Nanobody mutations at the surface of an archaeal peroxiredoxin

The target was a thioredoxin-dependent peroxiredoxin from Archaea, with this sequence: MLKEGDNVSFIDEIFPNLKGKWIILYFYPKDFTSGCTREAISFRDKYEKFKEMGVEIIGVSVDDAETHKKFKEKLNLPFNLYSDKSRTLVKKFGVENMGKARRSTFLINPERNIVSVWGRVNIDIHADEIIEKLKEVKKWE

The binder was a nanobody (VHH) of 113 residues, which started as: DVQLVESGGGLVQPGGSLRLSCAASESIIRLNTMAWYRQGPGEQRELVAVIKPDGSTKYADSVKGRFTISRDNAKNMVYLLMSNLRPEDTAVYYCNRLMIKPWGQGTQVTVSS

Computed backbone of the complex, before any changes:
């Protein structure tokens, strides 16, 4: 699993429209499951706060793009889901578990350094704990 | 293979001055917002000063007016000039990129009579 301080500038080739922004890159096992639905909704509910802070959200699973489209539409997600069907991202981030993505989150700064890693996610508090981390960053920006 | 090295700490009397140095690679110094952190005895690590690639700075209220952070991109160095030191400034001081946990050994500053 990648760690704090690792540089992931290679993701700018995958997400060129996000260059220069903070990124929440969160991995989850599978669309339409209860835990993954709750997680996506919690990010949705806080999305305007993240946007105000200059942060974009990308959800990553191994589901195909059609399944992602249906999941995004059903939940009215304001952020994009990336189809890692090849498992390239899950392998590069070291979050592959039995052919799927392990629930994990990486907070990535504009210079593409990993600032925080959650290898275990408490869905109930996760969006808020990221916001608290970002508030500390904003004091110093 | 050492990427960041802090130096310049020591024992100083209250009211004294020290200059801390942080040596790092060009890619770390030039491209990033750099920070000095400190950790006092039994305390949590805290940020004290920040310098952006454009040279702009910010300081913790506890050190504002007494500490000056600077950078020398030609030498791949970041500095912390500490003046009018107080006993509560006693800590291990660390340098790294902003919000990245310090990974060096740090440099000890002790302010005592």
């Amino acid at each position: 699993m990648l760690k704090e301080g690792d540089n992931v500038s290679f993701i700018d080739e995958i997400f060129p429209n996000l260059k220069g922004k903070w990124i929440i890159l969160y991995f989850y096992p599978k669309d339409f499951t209860s835990g993954c639905t709750r997680e996506a909704i919690s990010f949705r509910d806080k999305y305007e706060k993240f946007k105000e802070m200059g942060v974009e959200i990308i959800g990553v699973s191994v589901d195909d793009a059609e399944t992602h489209k249906k999941f995004k539409e059903k939940l009215n997600l304001p952020f994009n889901l990336y189809s890692d069907k090849s498992r390239t991202l899950v392998k590069k981030f070291g979050v592959e578990n039995m052919g799927k993505a392990r629930r994990s989150t990486f907070l990535i700064n504009p210079e593409r350094n990993i600032v925080s890693v959650w290898g275990r996610v408490n869905i109930d508090i996760h969006a808020d704990e990221i916001i608290e981390k970002l508030k500390e960053v904003k004091k110093w920006e | 293979d050492v990427q960041l090295v802090e130096s310049g700490g020591g024992l100083v009397q209250p009211g004294g001055s020290l200059r801390l140095s942080c040596a790092a690679s060009e890619s770390i110094i030039r491209l990033n917002t750099m920070a000095w952190y400190r950790q006092g005895p039994g305390e949590q690590r805290e940020l004290v000063a920040v310098i952006k690639p454009d040279g702009s700075t910010k300081y913790a209220d506890s050190v504002k007016g007494r500490f000056t952070i600077s950078r020398d991109n030609a030498k791949n160095m970041v500095y912390l000039l500490m003046s009018n030191l107080r006993p509560e400034d006693t800590a291990v001081y660390y340098c790294n990129r902003l919000m990245i946990k310090p990974w060096g050994q740090g440099t000890q500053v002790t302010v005592s009579s």

Residues are numbered sequentially along each chain, not by an antibody scheme. All structures and binding effects described here were computed rather than measured.

The site comprised a target helix bearing E136, V137 and W140, the terminal E141, strand residues N113 and V115, and loop residues E4 and G5. In the starting model, binder residues L47, V50, K58 and L98 surrounded W140, while N32 and R97 hydrogen bonded to N113. Each round tested a mutation against the parent sequence, meaning the best design up to that point.

Round 1. Relative to the parent sequence, N32Y was predicted to strongly disfavor complex formation. In CDR1, the binder's N32 had formed a hydrogen bond with target N113. The tyrosine variant could not be placed reliably, so its contacts were unknown, but a large ring may have been a poor substitute for the compact amide.

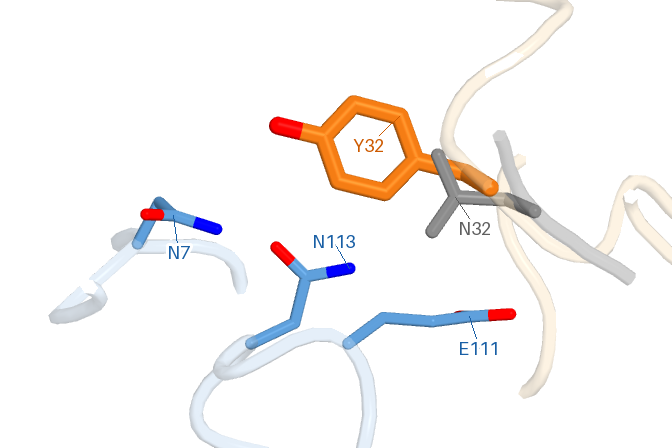
N32Y near target N7, E111 and N113, with the old side chain in gray, the new one in orange and target residues in blue. Dashes in these pictures mark polar contacts in a single prediction; only those that persist from model to model count as bonds in the text.

Round 2. With N32S, the predicted affinity fell. Serine only grazed target E111 and N113, apparently too short to keep the asparagine's hydrogen bond. Binder T33 gained a hydrogen bond to E111, but binder K58 lost one to the backbone of target E141.

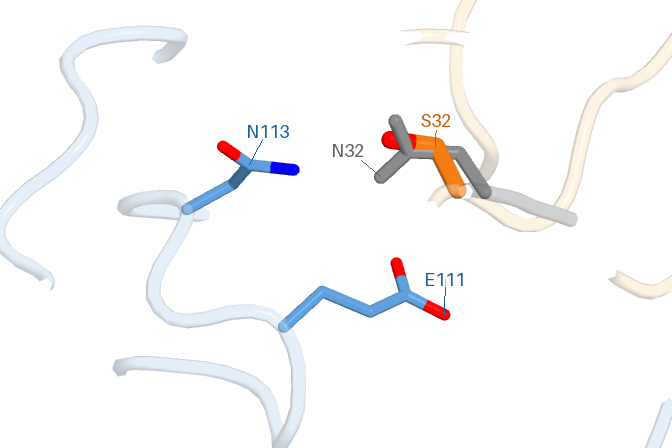
N32S with target E111 and N113.

Round 3. R97T appeared highly detrimental to modelled binding. The CDR3 arginine had rested against target G5 and N113, hydrogen bonding to N113 and to the backbone of G5. No dependable complex emerged for threonine, which probably lacked the reach to bridge the two.

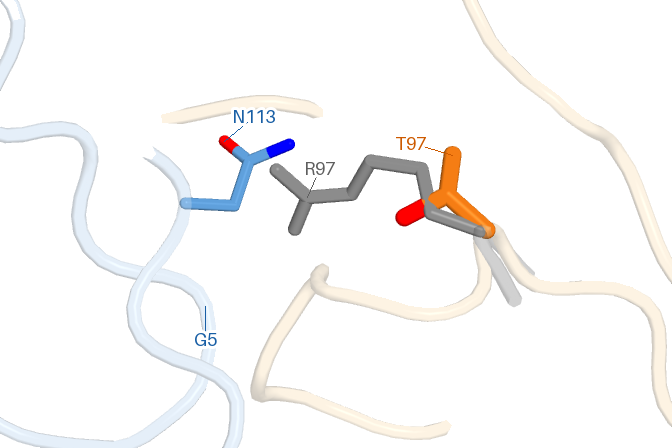
R97T with target G5 and N113, the variant laid onto the parent's pose.

Round 4. Within the binder, V50L sharply decreased the predicted affinity. The CDR2 valine had lain against target W140. Leucine is also hydrophobic but branches farther from the backbone, which may have spoiled the fit, although the variant's placement was too uncertain to tell.

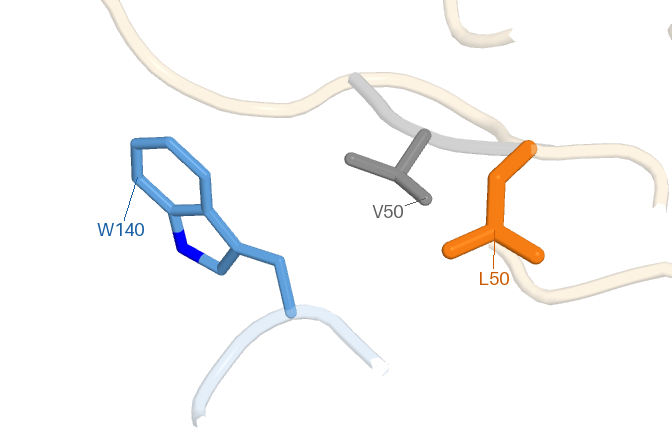
V50L beside target W140.

Round 5. The mutation I100M brought a decline in predicted binding. In CDR3, isoleucine had contacted target G5 and V115, whereas methionine lay along N113, I114 and V115. Contact with G5 disappeared, as did binder K101's packing against target E4. The flexible chain seemed to suit this spot less well than a compact, branched one.

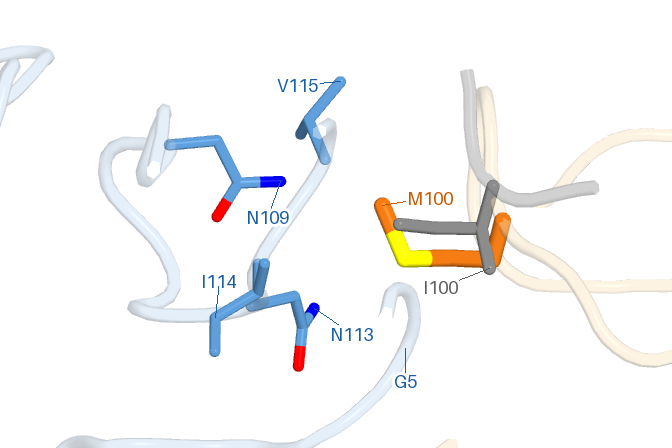
I100M among target G5, N109, N113, I114 and V115.

Round 6. L31P was predicted to make the binder bind better. Both leucine and proline at this CDR1 position merely brushed target E111. Elsewhere, binder M99 gained contact with target W140, and binder K101 traded its packing against target E4 for a backbone hydrogen bond. Proline restricts the backbone, so it may have acted indirectly by steadying the loop. The L31P variant became the parent sequence.

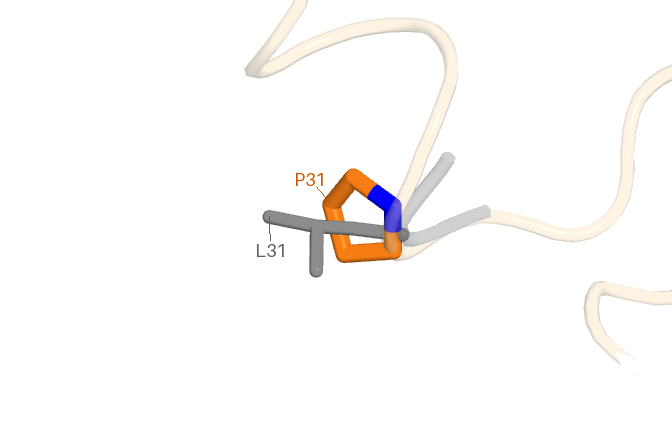
L31P, with no target residue close enough to be drawn.

Round 7. Compared with the new parent, L98F seemed to leave predicted complex formation essentially unaffected. The CDR3 leucine had touched target W140, and phenylalanine reached V137 as well. Binder M99 meanwhile gained target K133 but lost W140. Another large hydrophobic residue thus appeared acceptable without offering an advantage, and L98 was kept.

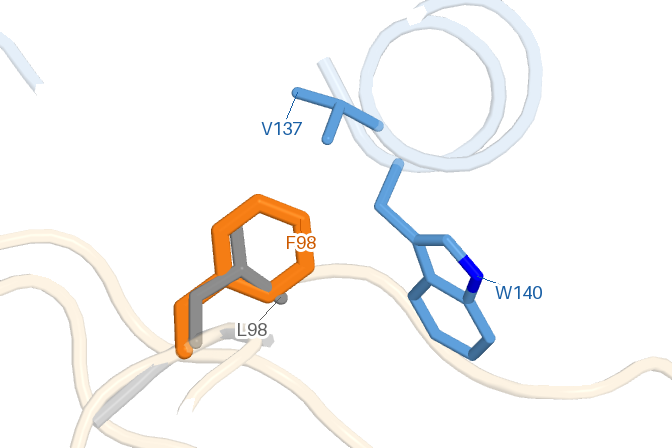
L98F with target V137 and W140.

Round 8. With L98N, the expected affinity dropped steeply. Leucine's contact with target W140 had been nonpolar, and the variant yielded no trustworthy arrangement of the two proteins. Asparagine is close to leucine in size, so its polarity was the likelier problem beside the tryptophan ring.

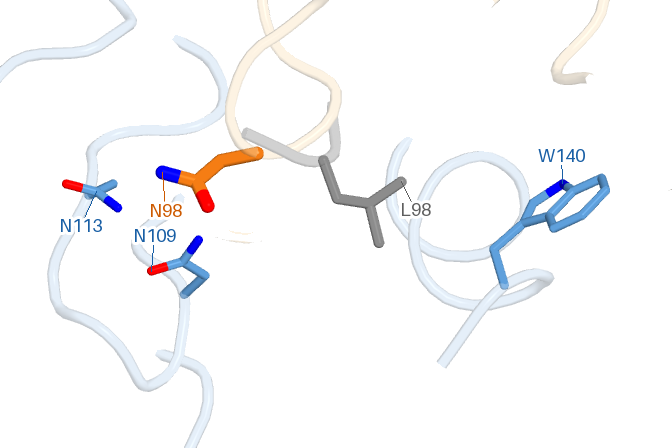
L98N near target N109, N113 and W140.

Round 9. R97E appeared severely detrimental to predicted binding. The complex was again too uncertain for contacts to be read. Glutamate cannot donate the hydrogen bonds that arginine offered target G5 and N113, and it brought negative charge near an acidic loop. Together with R97T, this suggested a need for a long hydrogen bond donor.

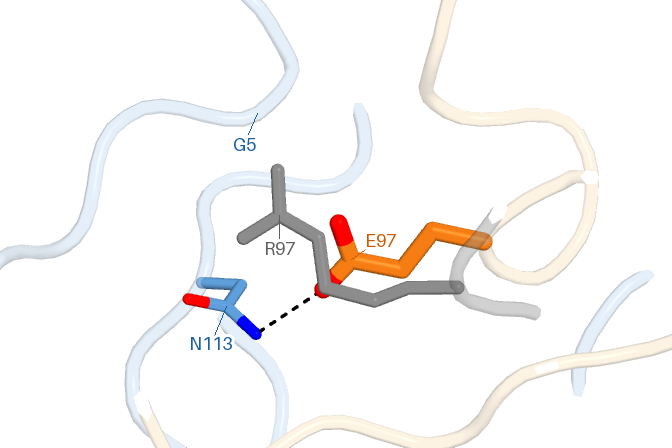
R97E with target G5 and N113.

Round 10. The M99L mutation decreased the binder's computed affinity. In CDR3, methionine had spanned E136, V137 and W140 of the target helix. Leucine kept the first two but missed W140, suggesting that the longer, unbranched chain was needed to reach it.

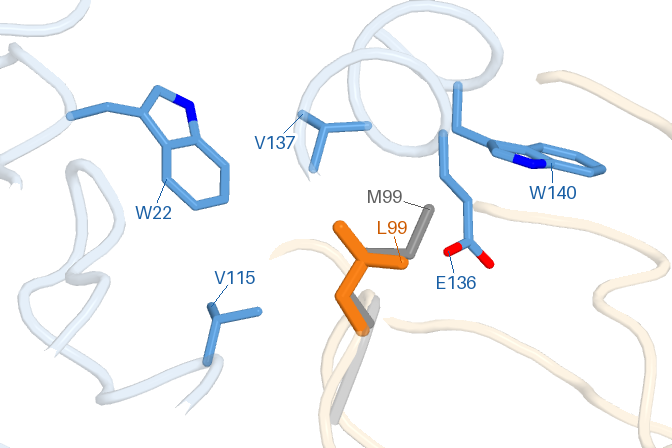
M99L among target W22, V115, E136, V137 and W140.

Round 11. V50L was tried again, now alongside P31, and the outcome was a large decline in predicted binding. Leucine touched target W140 as valine had, but binder L98 and M99 both lost that residue, and binder K52 lost target E141. Binder I100 gained contact with target N113. Leucine's shape may have kept W140 from settling against CDR3.

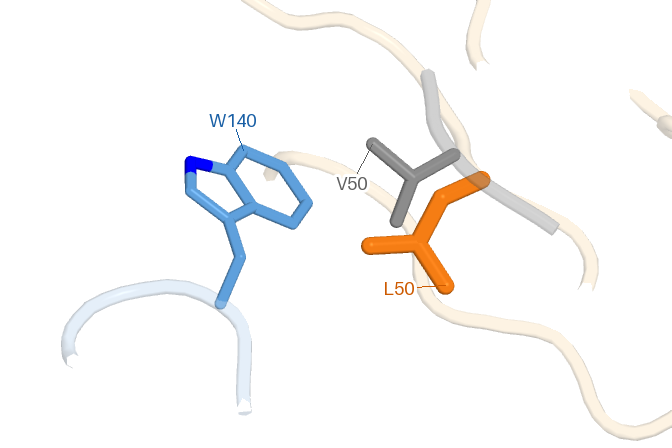
V50L in the P31 background, beside target W140.

Round 12. K101R was predicted to make the binder bind about as well as before. This CDR3 position kept its backbone hydrogen bond to target E4, and arginine added packing and a salt bridge with the same glutamate. The extra contacts brought no clear benefit, perhaps because water competes well for exposed charges. K101 stayed.

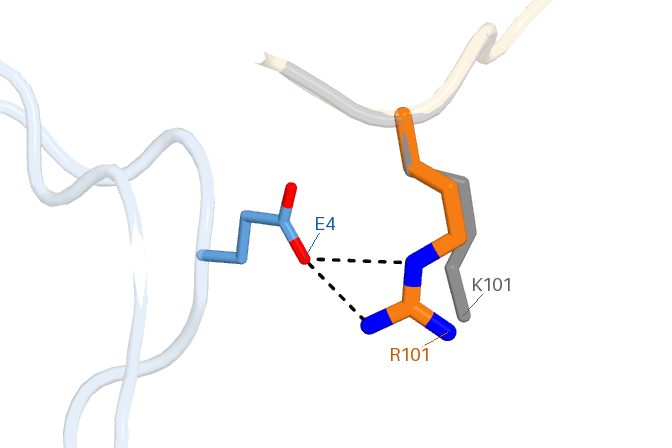
K101R with target E4.

Round 13. Relative to the parent sequence, V50R was predicted to favor complex formation. Arginine preserved valine's contact with target W140 and added hydrogen bonds to the backbones of W140 and E141. Binder A60 gained contact with W140 and binder I100 with target N113, while binder K52 lost E141. Size alone therefore could not explain the leucine result. Arginine's slender chain could plausibly follow the ring and deliver a polar tip to the end of the target chain. L31P/V50R became the parent sequence.

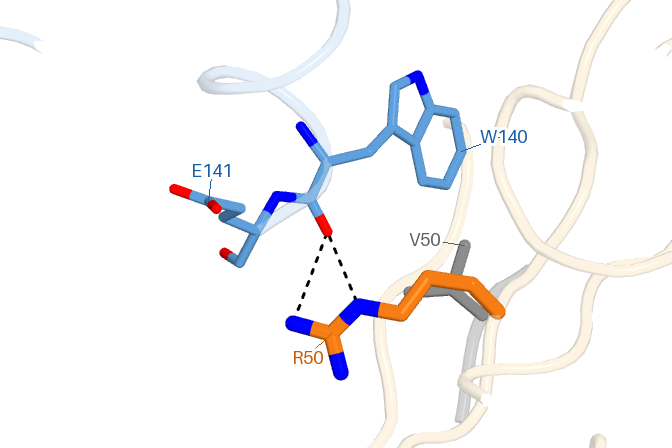
V50R with target W140 and E141.

Round 14. With I100F, the modelled affinity fell markedly. Phenylalanine retained isoleucine's contacts with target G5, N113 and V115 and added I114, so the contacts did not explain the loss. As with methionine, reaching more of the strand did not help, hinting that isoleucine's shape mattered.

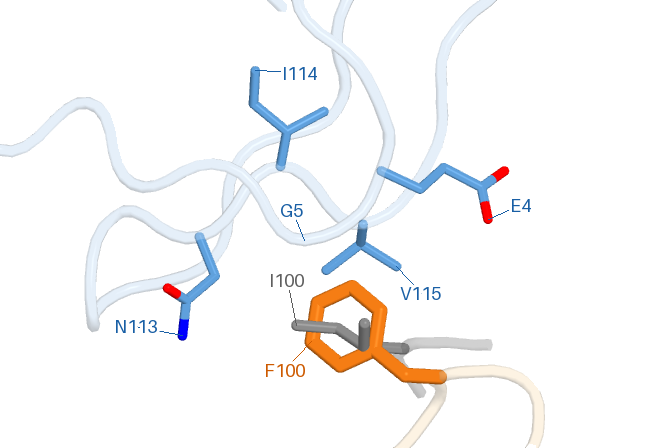
I100F among target E4, G5, N113, I114 and V115.

Round 15. N32H appeared very detrimental to predicted binding. Histidine kept the hydrogen bond to target N113 and also leaned against E111, while binder I100 lost contact with N113. The bond alone was evidently insufficient, and the ring may have displaced its surroundings.

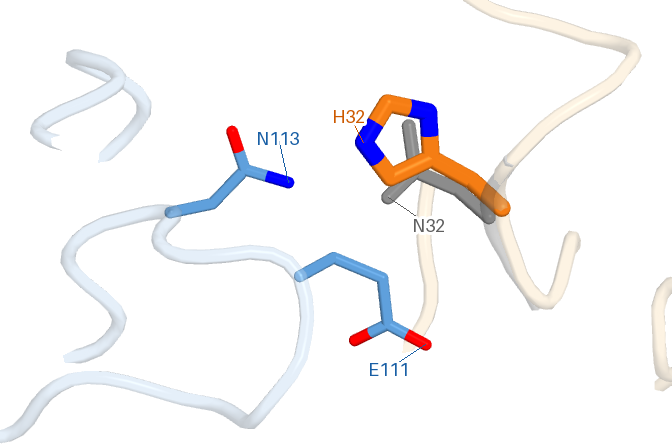
N32H with target E111 and N113.

Round 16. Within the binder, L98S greatly decreased the expected affinity. Where leucine had met target W140, serine made no lasting contact. Binder R50 and K58 also lost the hydrogen bonds they had made in the parent to the backbones of target E141 and K139, respectively, and binder R97 no longer packed against target N113. Removing hydrophobic bulk seemed to loosen both sides of the interface.

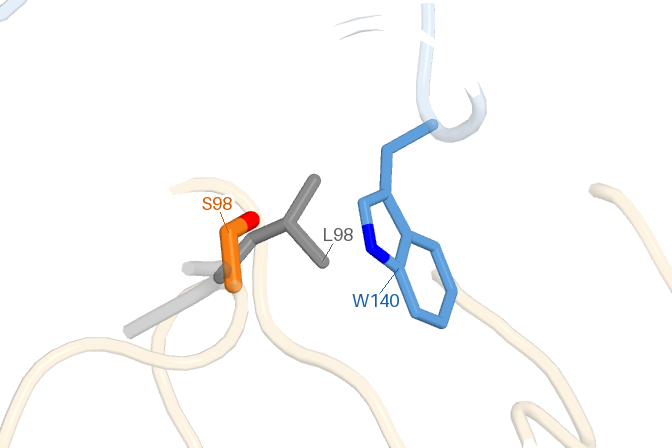
L98S beside target W140.

Round 17. The mutation N32T led to a large decline in predicted binding. Like serine, threonine only skimmed target E111 and N113 and lost the hydrogen bond, although binder K52 regained contact with target E141. With short hydroxyls and larger rings both disfavored, asparagine seemed to offer the best combination of reach and size.

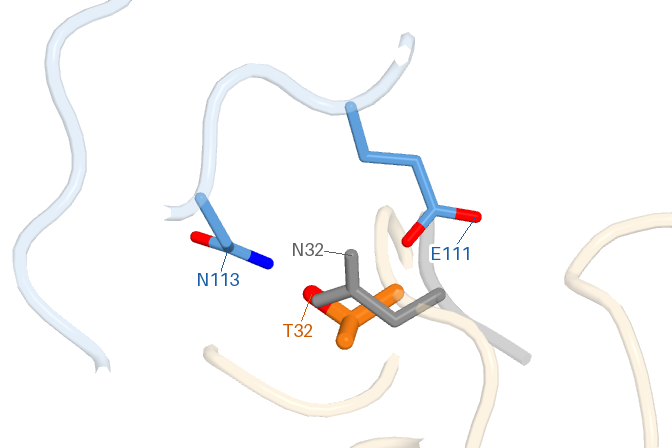
N32T with target E111 and N113.

Round 18. L98A was predicted to make the binder bind much worse. Alanine still touched target W140, but the R50 and K58 hydrogen bonds lost with serine were lost again, and binder M99 parted from target V137. Being nonpolar was apparently not enough without the volume of leucine or phenylalanine.

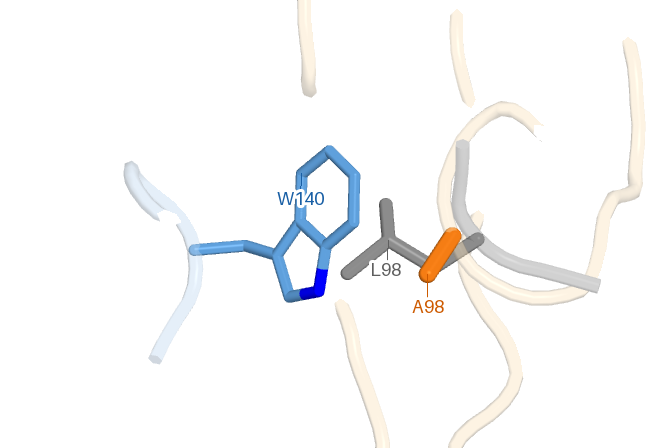
L98A beside target W140.

The best design overall was L31P/V50R. It was predicted to bind far better than the starting nanobody, with moderate confidence in its modelled interface. Its sequence was: DVQLVESGGGLVQPGGSLRLSCAASESIIRPNTMAWYRQGPGEQRELVARIKPDGSTKYADSVKGRFTISRDNAKNMVYLLMSNLRPEDTAVYYCNRLMIKPWGQGTQVTVSS

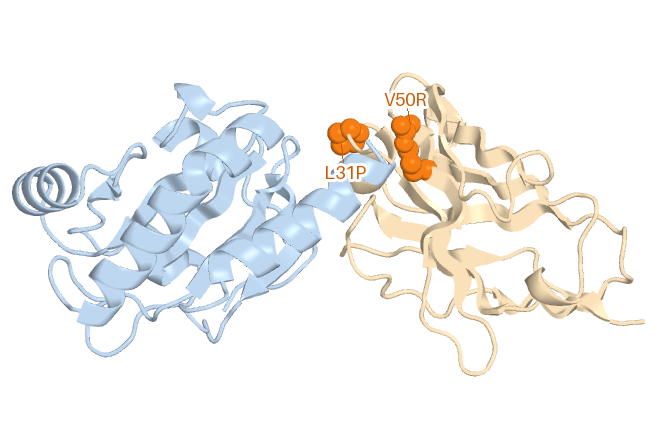
The final complex, with the target in pale blue, the binder in pale orange and the side chains that differ from the start as orange spheres.

Taken together, the predictions favored a binder that enclosed target W140, here with L47, R50, K58, A60, L98 and M99. Position 98 needed a large hydrophobic side chain, either leucine or phenylalanine, and position 99 did better with the reach of methionine than with leucine. At position 50, the models preferred arginine, which combined contact with the ring and hydrogen bonds to the target's terminal backbone.

Around target G5, N113 and V115, the predictions favored arginine at binder position 97, asparagine at 32 and isoleucine at 100. Proline at 31 helped with almost no direct contact. The choices to avoid were small or polar residues at 98, leucine at 50, threonine or glutamate at 97, rings or short hydroxyls at 32, and methionine or phenylalanine at 100. Extra contacts, even a salt bridge to target E4, did not by themselves improve predicted binding.